Student: The target is an EVE domain-containing protein from Actinoplanes, possibly one domain of it: MAHWLFQHNPARGHCGDGDWTIRRYRDRIAAGDEVALWHSGPAGGVVAMGAIVSDPHEIPGGTAVGLRFDRWHGISRAELRFDTRFRDALILRMPAGGNPFPLEPGHWRALAERL

The starting design is a 70-residue minibinder: MKKMTLRELMEKIMSRGAEKLFFEMAKLARKLKKEYGFSEEKVASILQEAFMATKYGFDEKILEKIIKRN

Computed backbone of the complex, before any changes:
């Protein structure tokens, strides 16, 4: 079971459950994996957690996976950048990358143990 | 007003685009659980009252009064 982070820019409206396009890791990401939702921007952070509910599949916008967020979460970027288990996560070091961002088990525990 | 779970309240705040408030309320929820030992249900009640009283704002004096009543 792997852990992933999906980034969304909230200035472009709300995004939640449903198909999300992926640019990378189509040979690694799978149904049953766990996911966190990240809002970009200065007031951003982790806003939800959930699961990937489909294997990669084609939609008009490209390759996608289904996401379902079943747990709210509210951990700001400002808080996470000081967490020794999370501060080296790719979303903080290379936020310009495309979805999804892989998370190491330590990154995931930092998120999950807070709620 | 109808009682909401903590998840429902936080989703409502986010759906209204109040992202700064969302993170402030989430941080406060953790503080209420950790420092005051409140149940998640009590935390939701406190935060819902505070959120409605400030109409999507945040007022520490109002919050302190609500906490002291619980």
């Amino acid at each position: 079971m792997a852990h992933w982070l999906f980034q969304h820019n909230p200035a472009r409206g709300h995004c939640g459950d449903g198909d999300w396009t992926i640019r990378r890791y189509r040979d690694r990401i799978a149904a049953g994996d766990e996911v966190a939702l990240w809002h970009s921007g200065p007031a951003g952070g982790v806003v939800a957690m959930g699961a990937i509910v489909s294997d990669p599949h084609e939609i008009p916008g490209g390759t996608a996976v289904g996401l379902r967020f079943d747990r709210w979460h509210g951990i700001s970027r400002a808080e996470l950048r000081f967490d020794t288990r999370f501060r080296d996560a790719l979303i903080l070091r290379m936020p310009a990358g495309g979805n999804p961002f892989p998370l190491e088990p330590g990154h995931w525990r930092a998120l999950a143990e807070r709620l | 007003m109808k009682k909401m779970t903590l998840r429902e309240l936080m989703e409502k705040i986010m759906s209204r685009g109040a992202e700064k408030l969302f993170f402030e309320m989430a941080k406060l929820a953790r503080k209420l659980k950790k420092e005051y030992g409140f149940s998640e249900e009590k935390v939701a009640s406190i935060l819902q009252e505070a959120f409605m009283a400030t109409k999507y704002g945040f007022d520490e004096k109002i919050l302190e009064k609500i906490i002291k009543r619980n």

Where do they meet?

Tutor: Mainly on target strands carrying His39, Val47 and the stretch from Asp70 to Ser76, with Glu79 and Arg114 on nearby helices. The binder covers this patch with its first two helices. All structures and binding effects here are predictions from computer models, not measurements. Each round edits the template, meaning the best design so far.

Student: The first round is Arg30Val. On the binder's second helix, Arg30 forms a salt bridge with target Glu79, hydrogen-bonds to the Gly74 backbone and lies against Arg114. What happens?

Tutor: This is expected to hurt badly, and no reliable bound arrangement emerges. Valine probably lacks the reach, charge and hydrogen-bond donors this spot needs.

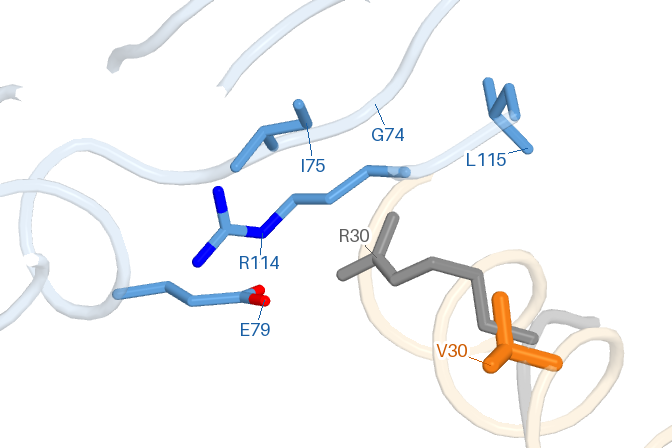
Arg30Val overlaid on the template's pose near target Gly74, Glu79 and Arg114, with the old side chain gray, the new one orange and target residues blue. Throughout, dashed lines are the polar contacts of just the one model drawn; the description keeps to bonds found in a majority of the models.

Student: What about Leu6Glu/Met14Tyr/Glu19Ala? Leu6 has no lasting contact, Met14 rests on target His39 and Val47, and Glu19 hydrogen-bonds to that histidine.

Tutor: A far weaker binder is expected, with no trustworthy placement. Alanine cannot keep the hydrogen bond and tyrosine may crowd the site, but the effects can't be separated.

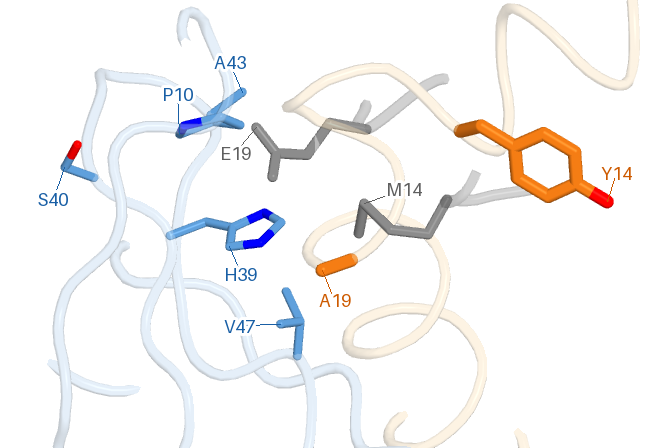
Met14Tyr and Glu19Ala overlaid on the template's pose, near target Pro10, His39 and Val47.

Student: Leu6Met/Met14Thr/Glu19Leu/Ala26Tyr changes those same positions, plus Ala26, which sits against target Gly74.

Tutor: It too is expected to hurt greatly, leaving the binding geometry uncertain. Glu19's bond is again impossible, and tyrosine may not fit where alanine lies so close to the target backbone.

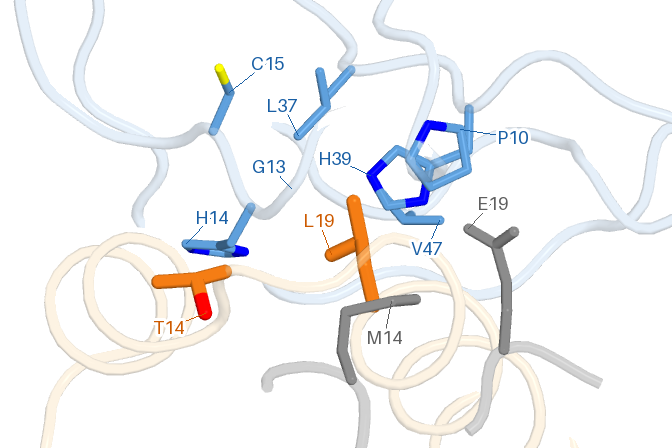
Glu19Leu and Met14Thr overlaid on the template's pose, near target His14, His39 and Val47.

Student: And Ala26Ser alone, at that contact with target Gly74?

Tutor: That is expected to help a great deal, and it becomes the template. Ser26 touches target His73 and hydrogen-bonds to the Gly74 backbone, while binder Arg30 gains a bond to His73. A small hydroxyl seems to satisfy the exposed backbone without crowding it.

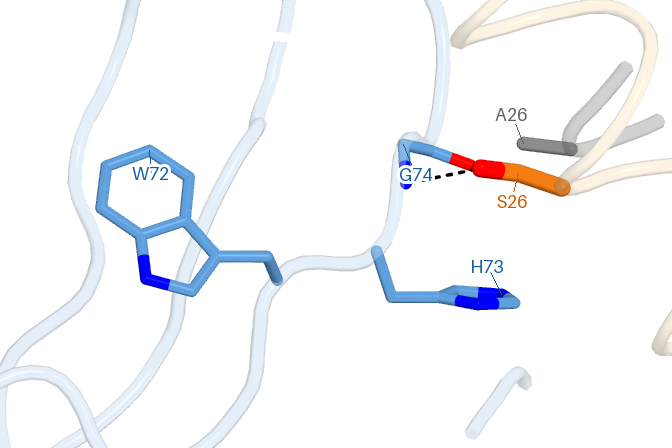
Ala26Ser beside target Trp72, His73 and Gly74.

Student: Next is Met14Phe/Glu19Pro/Arg30Ala/Glu40Asp. Met14 now touches target His39, Val47 and Trp72, Glu19 meets Pro10 and His39, Arg30 has its polar network, and Glu40 pairs with target Arg71.

Tutor: Expect a weaker binder. Phe14 keeps methionine's partners, but Pro19 and Asp40 lose theirs, and Ala30 only grazes the target. The missing hydrogen bonds and salt bridges probably account for it.

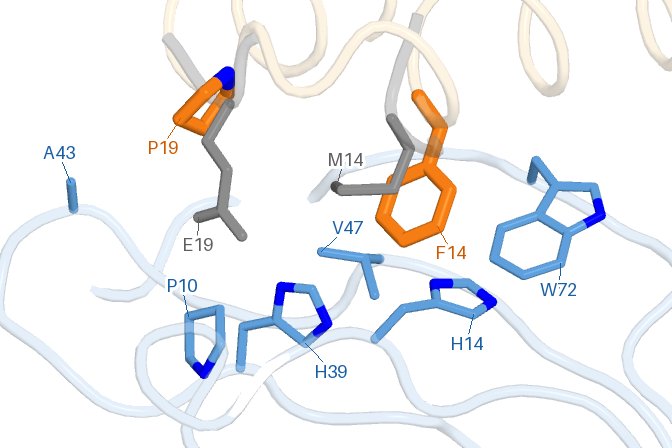
Met14Phe and Glu19Pro near target Pro10, His39, Val47 and Trp72.

Student: How about Arg7His/Ser15Lys, on the first helix? Arg7 hydrogen-bonds to the backbone of target Phe69 and Asp70 and touches Trp72. Ser15 has no steady partner.

Tutor: The pair is expected to help and is carried forward. His7 lies along target Asp70, Arg71 and Trp72, bonding to the Trp72 backbone, and Lys15 reaches target His14. The compact ring may suit the strand better, though either edit could contribute.

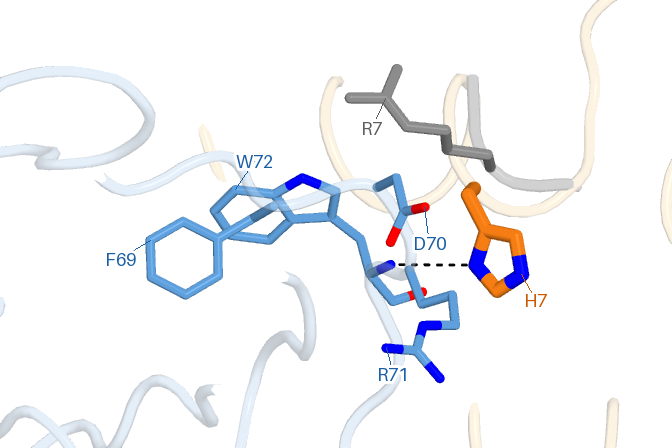
Arg7His beside target Phe69, Asp70, Arg71 and Trp72.

Student: Then comes His7Tyr/Glu11Tyr/Glu19Tyr/Phe23Ser. His7 and Glu11 touch target Trp72, Glu19 bonds to His39, and Phe23 covers Gly44, Gly45, Val47 and Gly74 through Ser76.

Tutor: This is expected to be a much weaker binder, without a convincing docked position. Serine would leave Phe23's broad patch uncovered, and three tyrosines may be hard to accommodate.

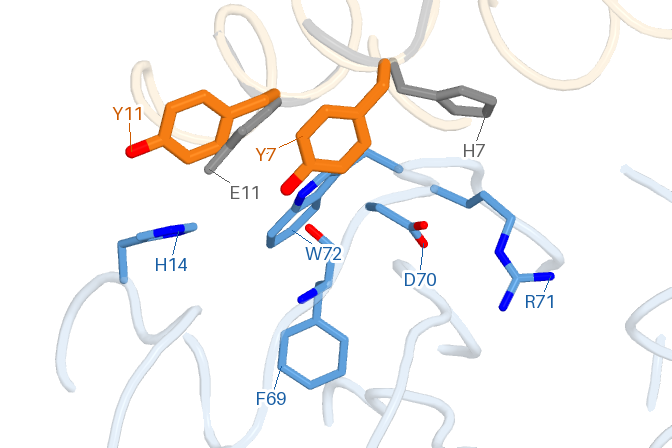
His7Tyr and Glu11Tyr overlaid on the template's pose, near target His14, Asp70 and Trp72.

Student: What of Met10Phe/Glu11Gln/Leu28Thr/Phe51Tyr? Met10 and Glu11 rest on target Trp72, while the other two make no regular contact.

Tutor: Together they are expected to help, giving a new template. Phe10 spans target Trp72 and His73, Gln11 stays on Trp72, and the binder's Ser26 backbone gains a bond to His73. Thr28 and Tyr51 remain off the interface. Aromatic packing by Phe10 is a plausible cause, though it isn't isolated.

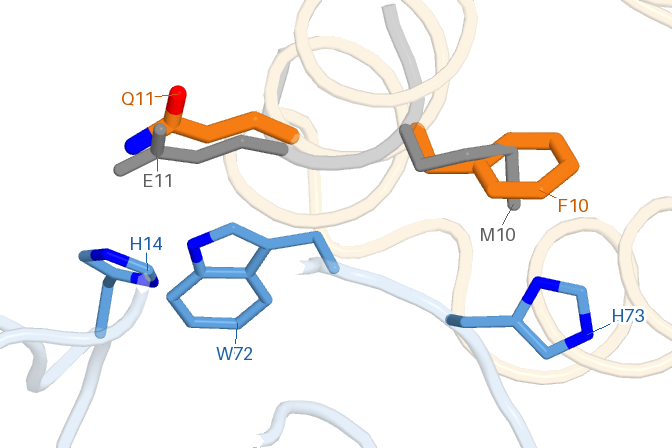
Met10Phe and Glu11Gln near target His14, Trp72 and His73.

Student: Now Lys15Leu/Phe23Met/Arg30Gln/Glu40Asp. Lys15 touches target His14, Phe23 covers the glycine-rich patch, and Arg30 and Glu40 pair with target Glu79 and Arg71.

Tutor: These are expected to hurt severely. Leu15 keeps its contact, but Met23 covers only the glycines, Gln30 hardly reaches the target and Asp40 disengages. Losing both salt bridges likely matters.

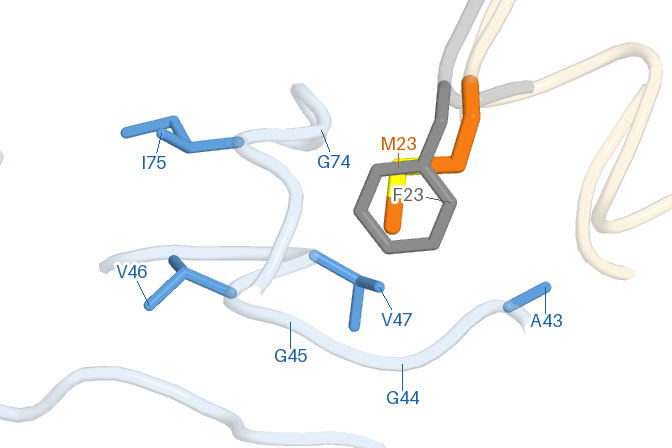
Phe23Met near target Gly44, Gly45, Val47 and Gly74.

Student: And His7Arg/Gln11Glu/Lys15Ser/Ser26Ala? His7 bonds to the backbone of target Asp70 and Trp72, Gln11 touches Trp72, Lys15 touches His14, and Ser26 bonds to His73 and Gly74.

Tutor: A far weaker binder is expected. Glu11 adds a hydrogen bond to target Trp72, but Arg7 leaves that residue, Ser15 loses contact and Ala26 makes no hydrogen bonds. Binder Phe10 and Arg30 also loosen their hold on target His73. Undoing Ala26Ser probably contributes substantially, given its earlier effect alone.

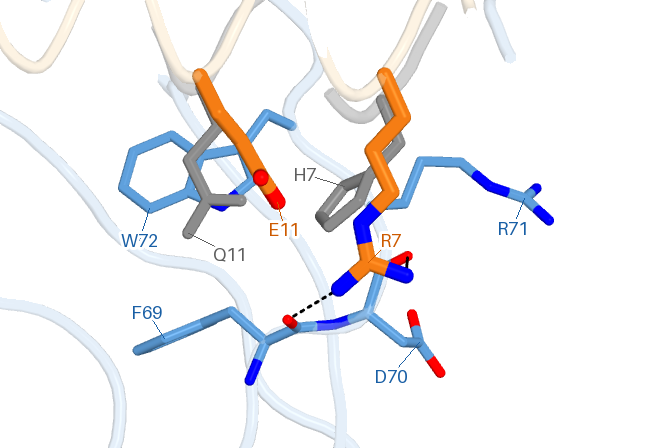
His7Arg and Gln11Glu near target Phe69, Asp70 and Trp72.

Student: Consider His7Arg/Met14Leu/Ala44Gly/Ile67Val. His7 and Met14 both meet target Trp72, among other partners, while Ala44 and Ile67 have no stable contacts.

Tutor: The set is expected to hurt heavily. The binder shifts, Arg7 and Leu14 disengage, and its Phe10 and Phe22 come off target Trp72. Glycine might destabilize the third helix, but the trigger is unclear.

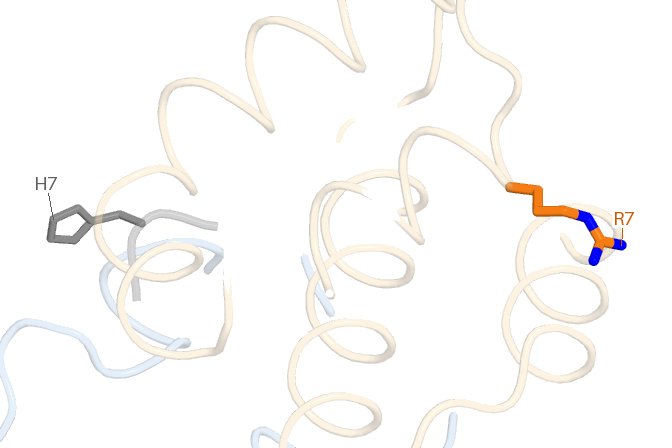
His7Arg with the old binder overlaid on the new pose, and no target residue close enough to draw.

Student: What does Met14Leu do alone, where methionine touches target His39, Val47 and Trp72?

Tutor: It is expected to make little difference, so the template stays. Leucine keeps all three partners, suggesting that a similarly sized hydrophobic side chain serves here. By itself it doesn't explain the previous shift.

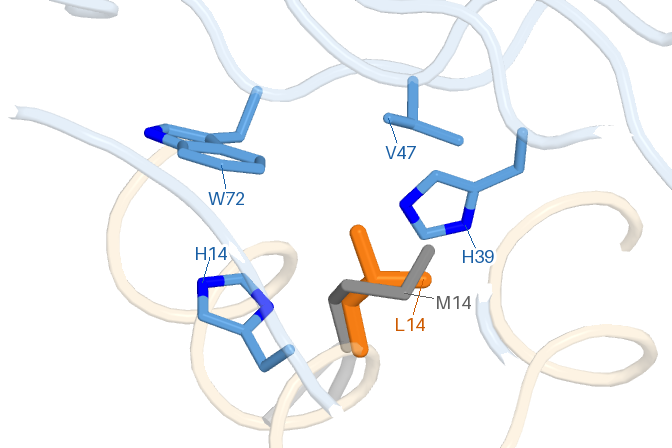
Met14Leu among target His14, His39, Val47 and Trp72.

Student: And Gln11Glu/Phe23Met, changing a contact with target Trp72 and the ring over the glycine-rich patch?

Tutor: Binding is expected to stay about the same, and neither is kept. Glu11 still touches target Trp72, and Met23 covers Phe23's patch except Val47. Both seem tolerable, which points toward their companions in the earlier losses.

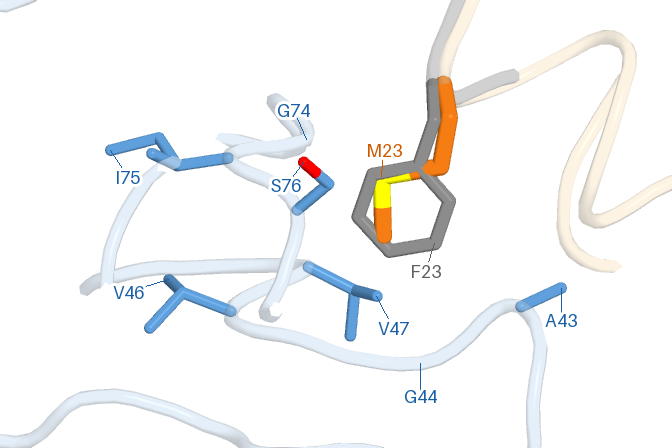
Phe23Met near target Gly44, Val47, Gly74, Ile75 and Ser76.

Student: Next, Phe10Tyr/Met14Ile/Lys15Asn. Phe10 lies on target Trp72 and His73, Met14 on His39, Val47 and Trp72, and Lys15 on His14.

Tutor: This is expected to hurt. Tyr10 adds a bond to target His73, but Ile14 misses Val47, Asn15 only brushes His14, and binder His7 loses both its bonds to the target backbone. One new hydrogen bond apparently cannot offset the looser first helix.

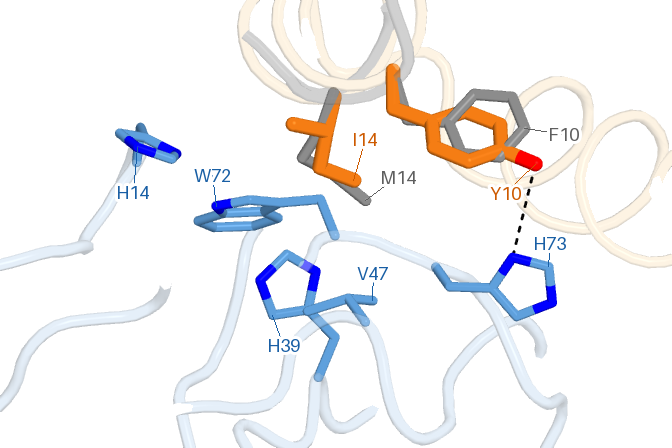
Met14Ile and Phe10Tyr near target His39, Val47, Trp72 and His73.

Student: How does Lys15Ser/Ala29His fare? Lys15 contacts target His14, and Ala29 just skims His73.

Tutor: It is expected to be a much weaker binder. Ser15 loses its partner. His29 presses on target His73, while binder Phe10, Ser26 and Arg30 each lose a contact with it. The added ring may disrupt an already well-surrounded residue.

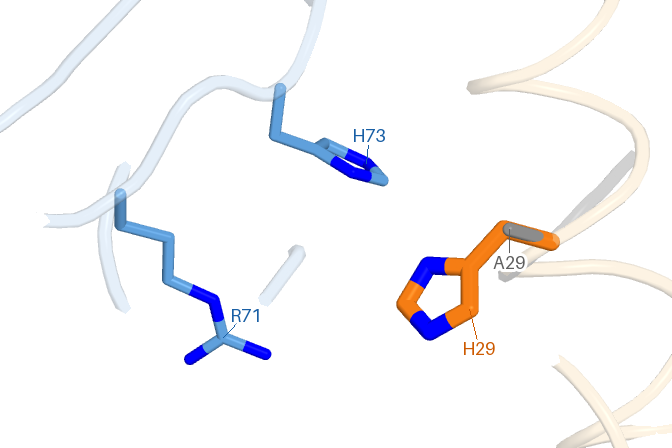
Ala29His beside target Arg71 and His73.

Student: What about Arg16Lys, where the arginine has no persistent target contact?

Tutor: No real change is expected, and the template stands. Lysine also stays clear of the target and preserves the charge.

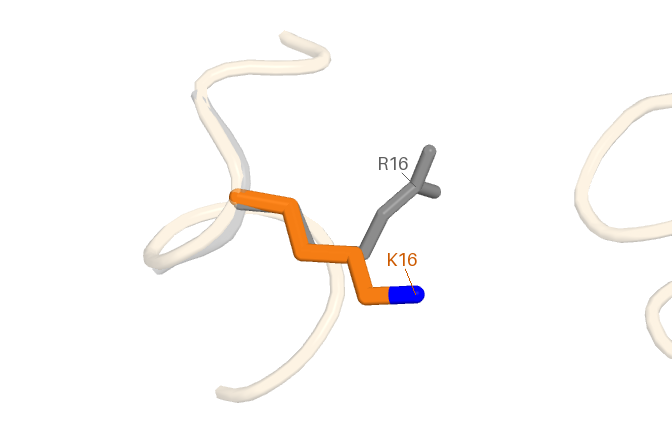
Arg16Lys, with no target residue close enough to draw.

Student: Then His7Arg/Ile67Val? His7 lies along target Asp70 through Trp72, and Ile67 is off the interface.

Tutor: A weaker binder is expected. Arg7 retains only a bond to the target Asp70 backbone, and binder Lys15 leaves target His14. Val67 touches nothing on the target, so this suggests histidine fits position 7 better, though an effect on the binder's fold remains possible.

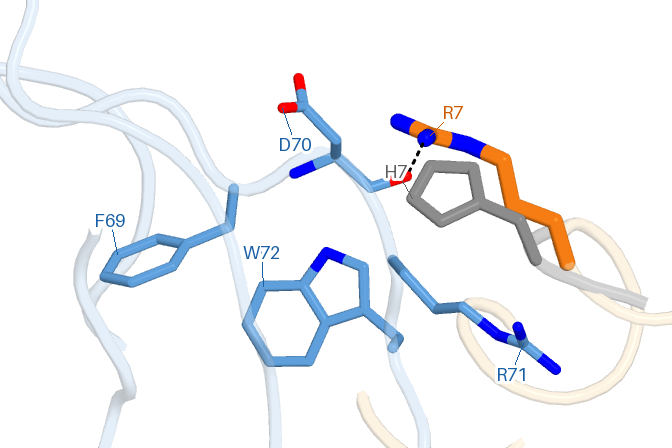
His7Arg beside target Phe69, Asp70, Arg71 and Trp72.

Student: And Phe10Tyr/Glu19Pro/Phe23Leu/Arg30Glu? The old residues meet, respectively, target Trp72 and His73, Pro10 and His39, the glycine-rich patch, and Glu79 with its neighbours.

Tutor: They are expected to hurt greatly, and no dependable complex appears. Glu30 would face the like charge of target Glu79, and proline cannot replace Glu19's hydrogen bond, though blame can't be apportioned.

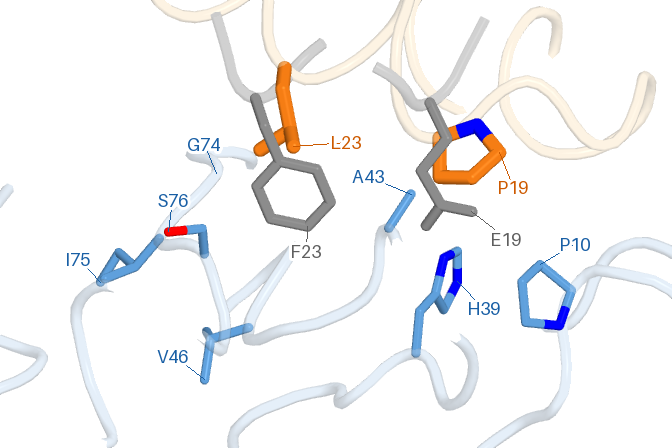
Phe23Leu and Glu19Pro overlaid on the template's pose, near target Pro10, His39, Gly74 and Ser76.

Student: What about Met14Leu/Ala50Asn/Thr54Ser? Met14 touches target His39, Val47 and Trp72, while Ala50 on the third helix and Thr54 in a loop have no steady partners.

Tutor: This is expected to help, and it becomes the template. Leu14 keeps the same partners, and Asn50 and Ser54 stay off the target. Since Met14Leu alone changes little, the other edits may act indirectly, but the contacts don't explain the gain.

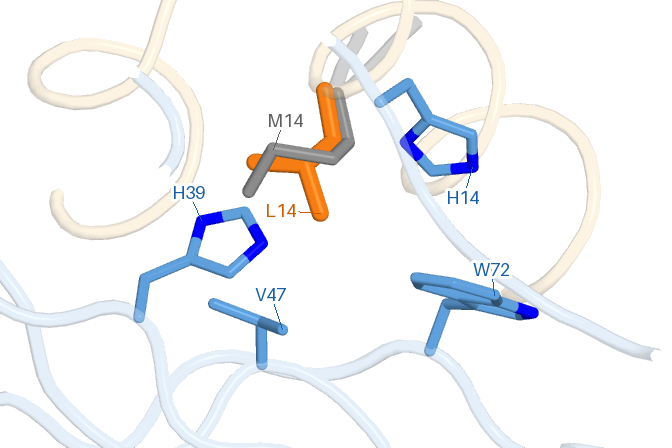
Met14Leu among target His14, His39, Val47 and Trp72.

Student: Which design is best overall?

Tutor: That one, which is expected to be a far stronger binder than the start and has a confidently modelled interface: MKKMTLHELFQKILKRGAEKLFFEMSKTARKLKKEYGFSEEKVASILQENYMASKYGFDEKILEKIIKRN

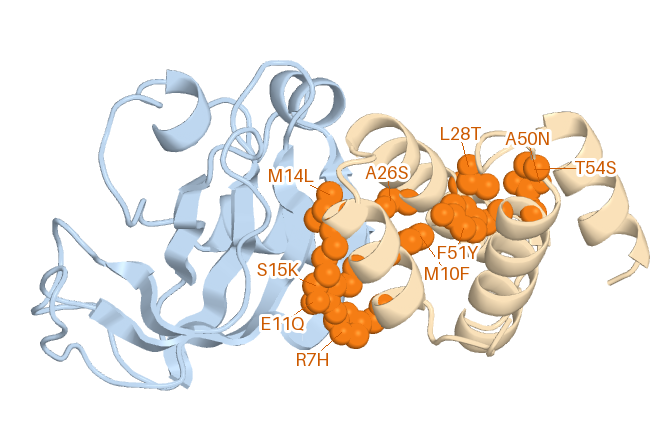
The final complex, with the target pale blue, the binder pale orange and side chains that differ from the start as orange spheres.

Student: So what does this target want from a binder?

Tutor: The predictions favor close contact with its strand around Trp72, His73 and Gly74. The clearest evidence is for binder Ser26, small and able to hydrogen-bond to backbone, and Arg30, long and positive enough to reach target Glu79. Around target Trp72 they favor His7 and an aromatic Phe10, although both arrive with other edits.

Hydrophobic side chains cover the neighbouring surface: methionine or leucine at binder position 14, Phe22 against target Val47, and phenylalanine at 23, where methionine seems tolerable. Binder Lys15, Glu19 and Glu40 look worth keeping for target His14, His39 and Arg71, though none is changed alone.

The predictions disfavor shortening Arg30 or reversing its charge and, less certainly, returning to arginine at 7, shrinking Phe23 to serine, or adding bulk at 26 or 29. A new contact seems worthwhile only if the existing network around target Trp72 and His73 survives it.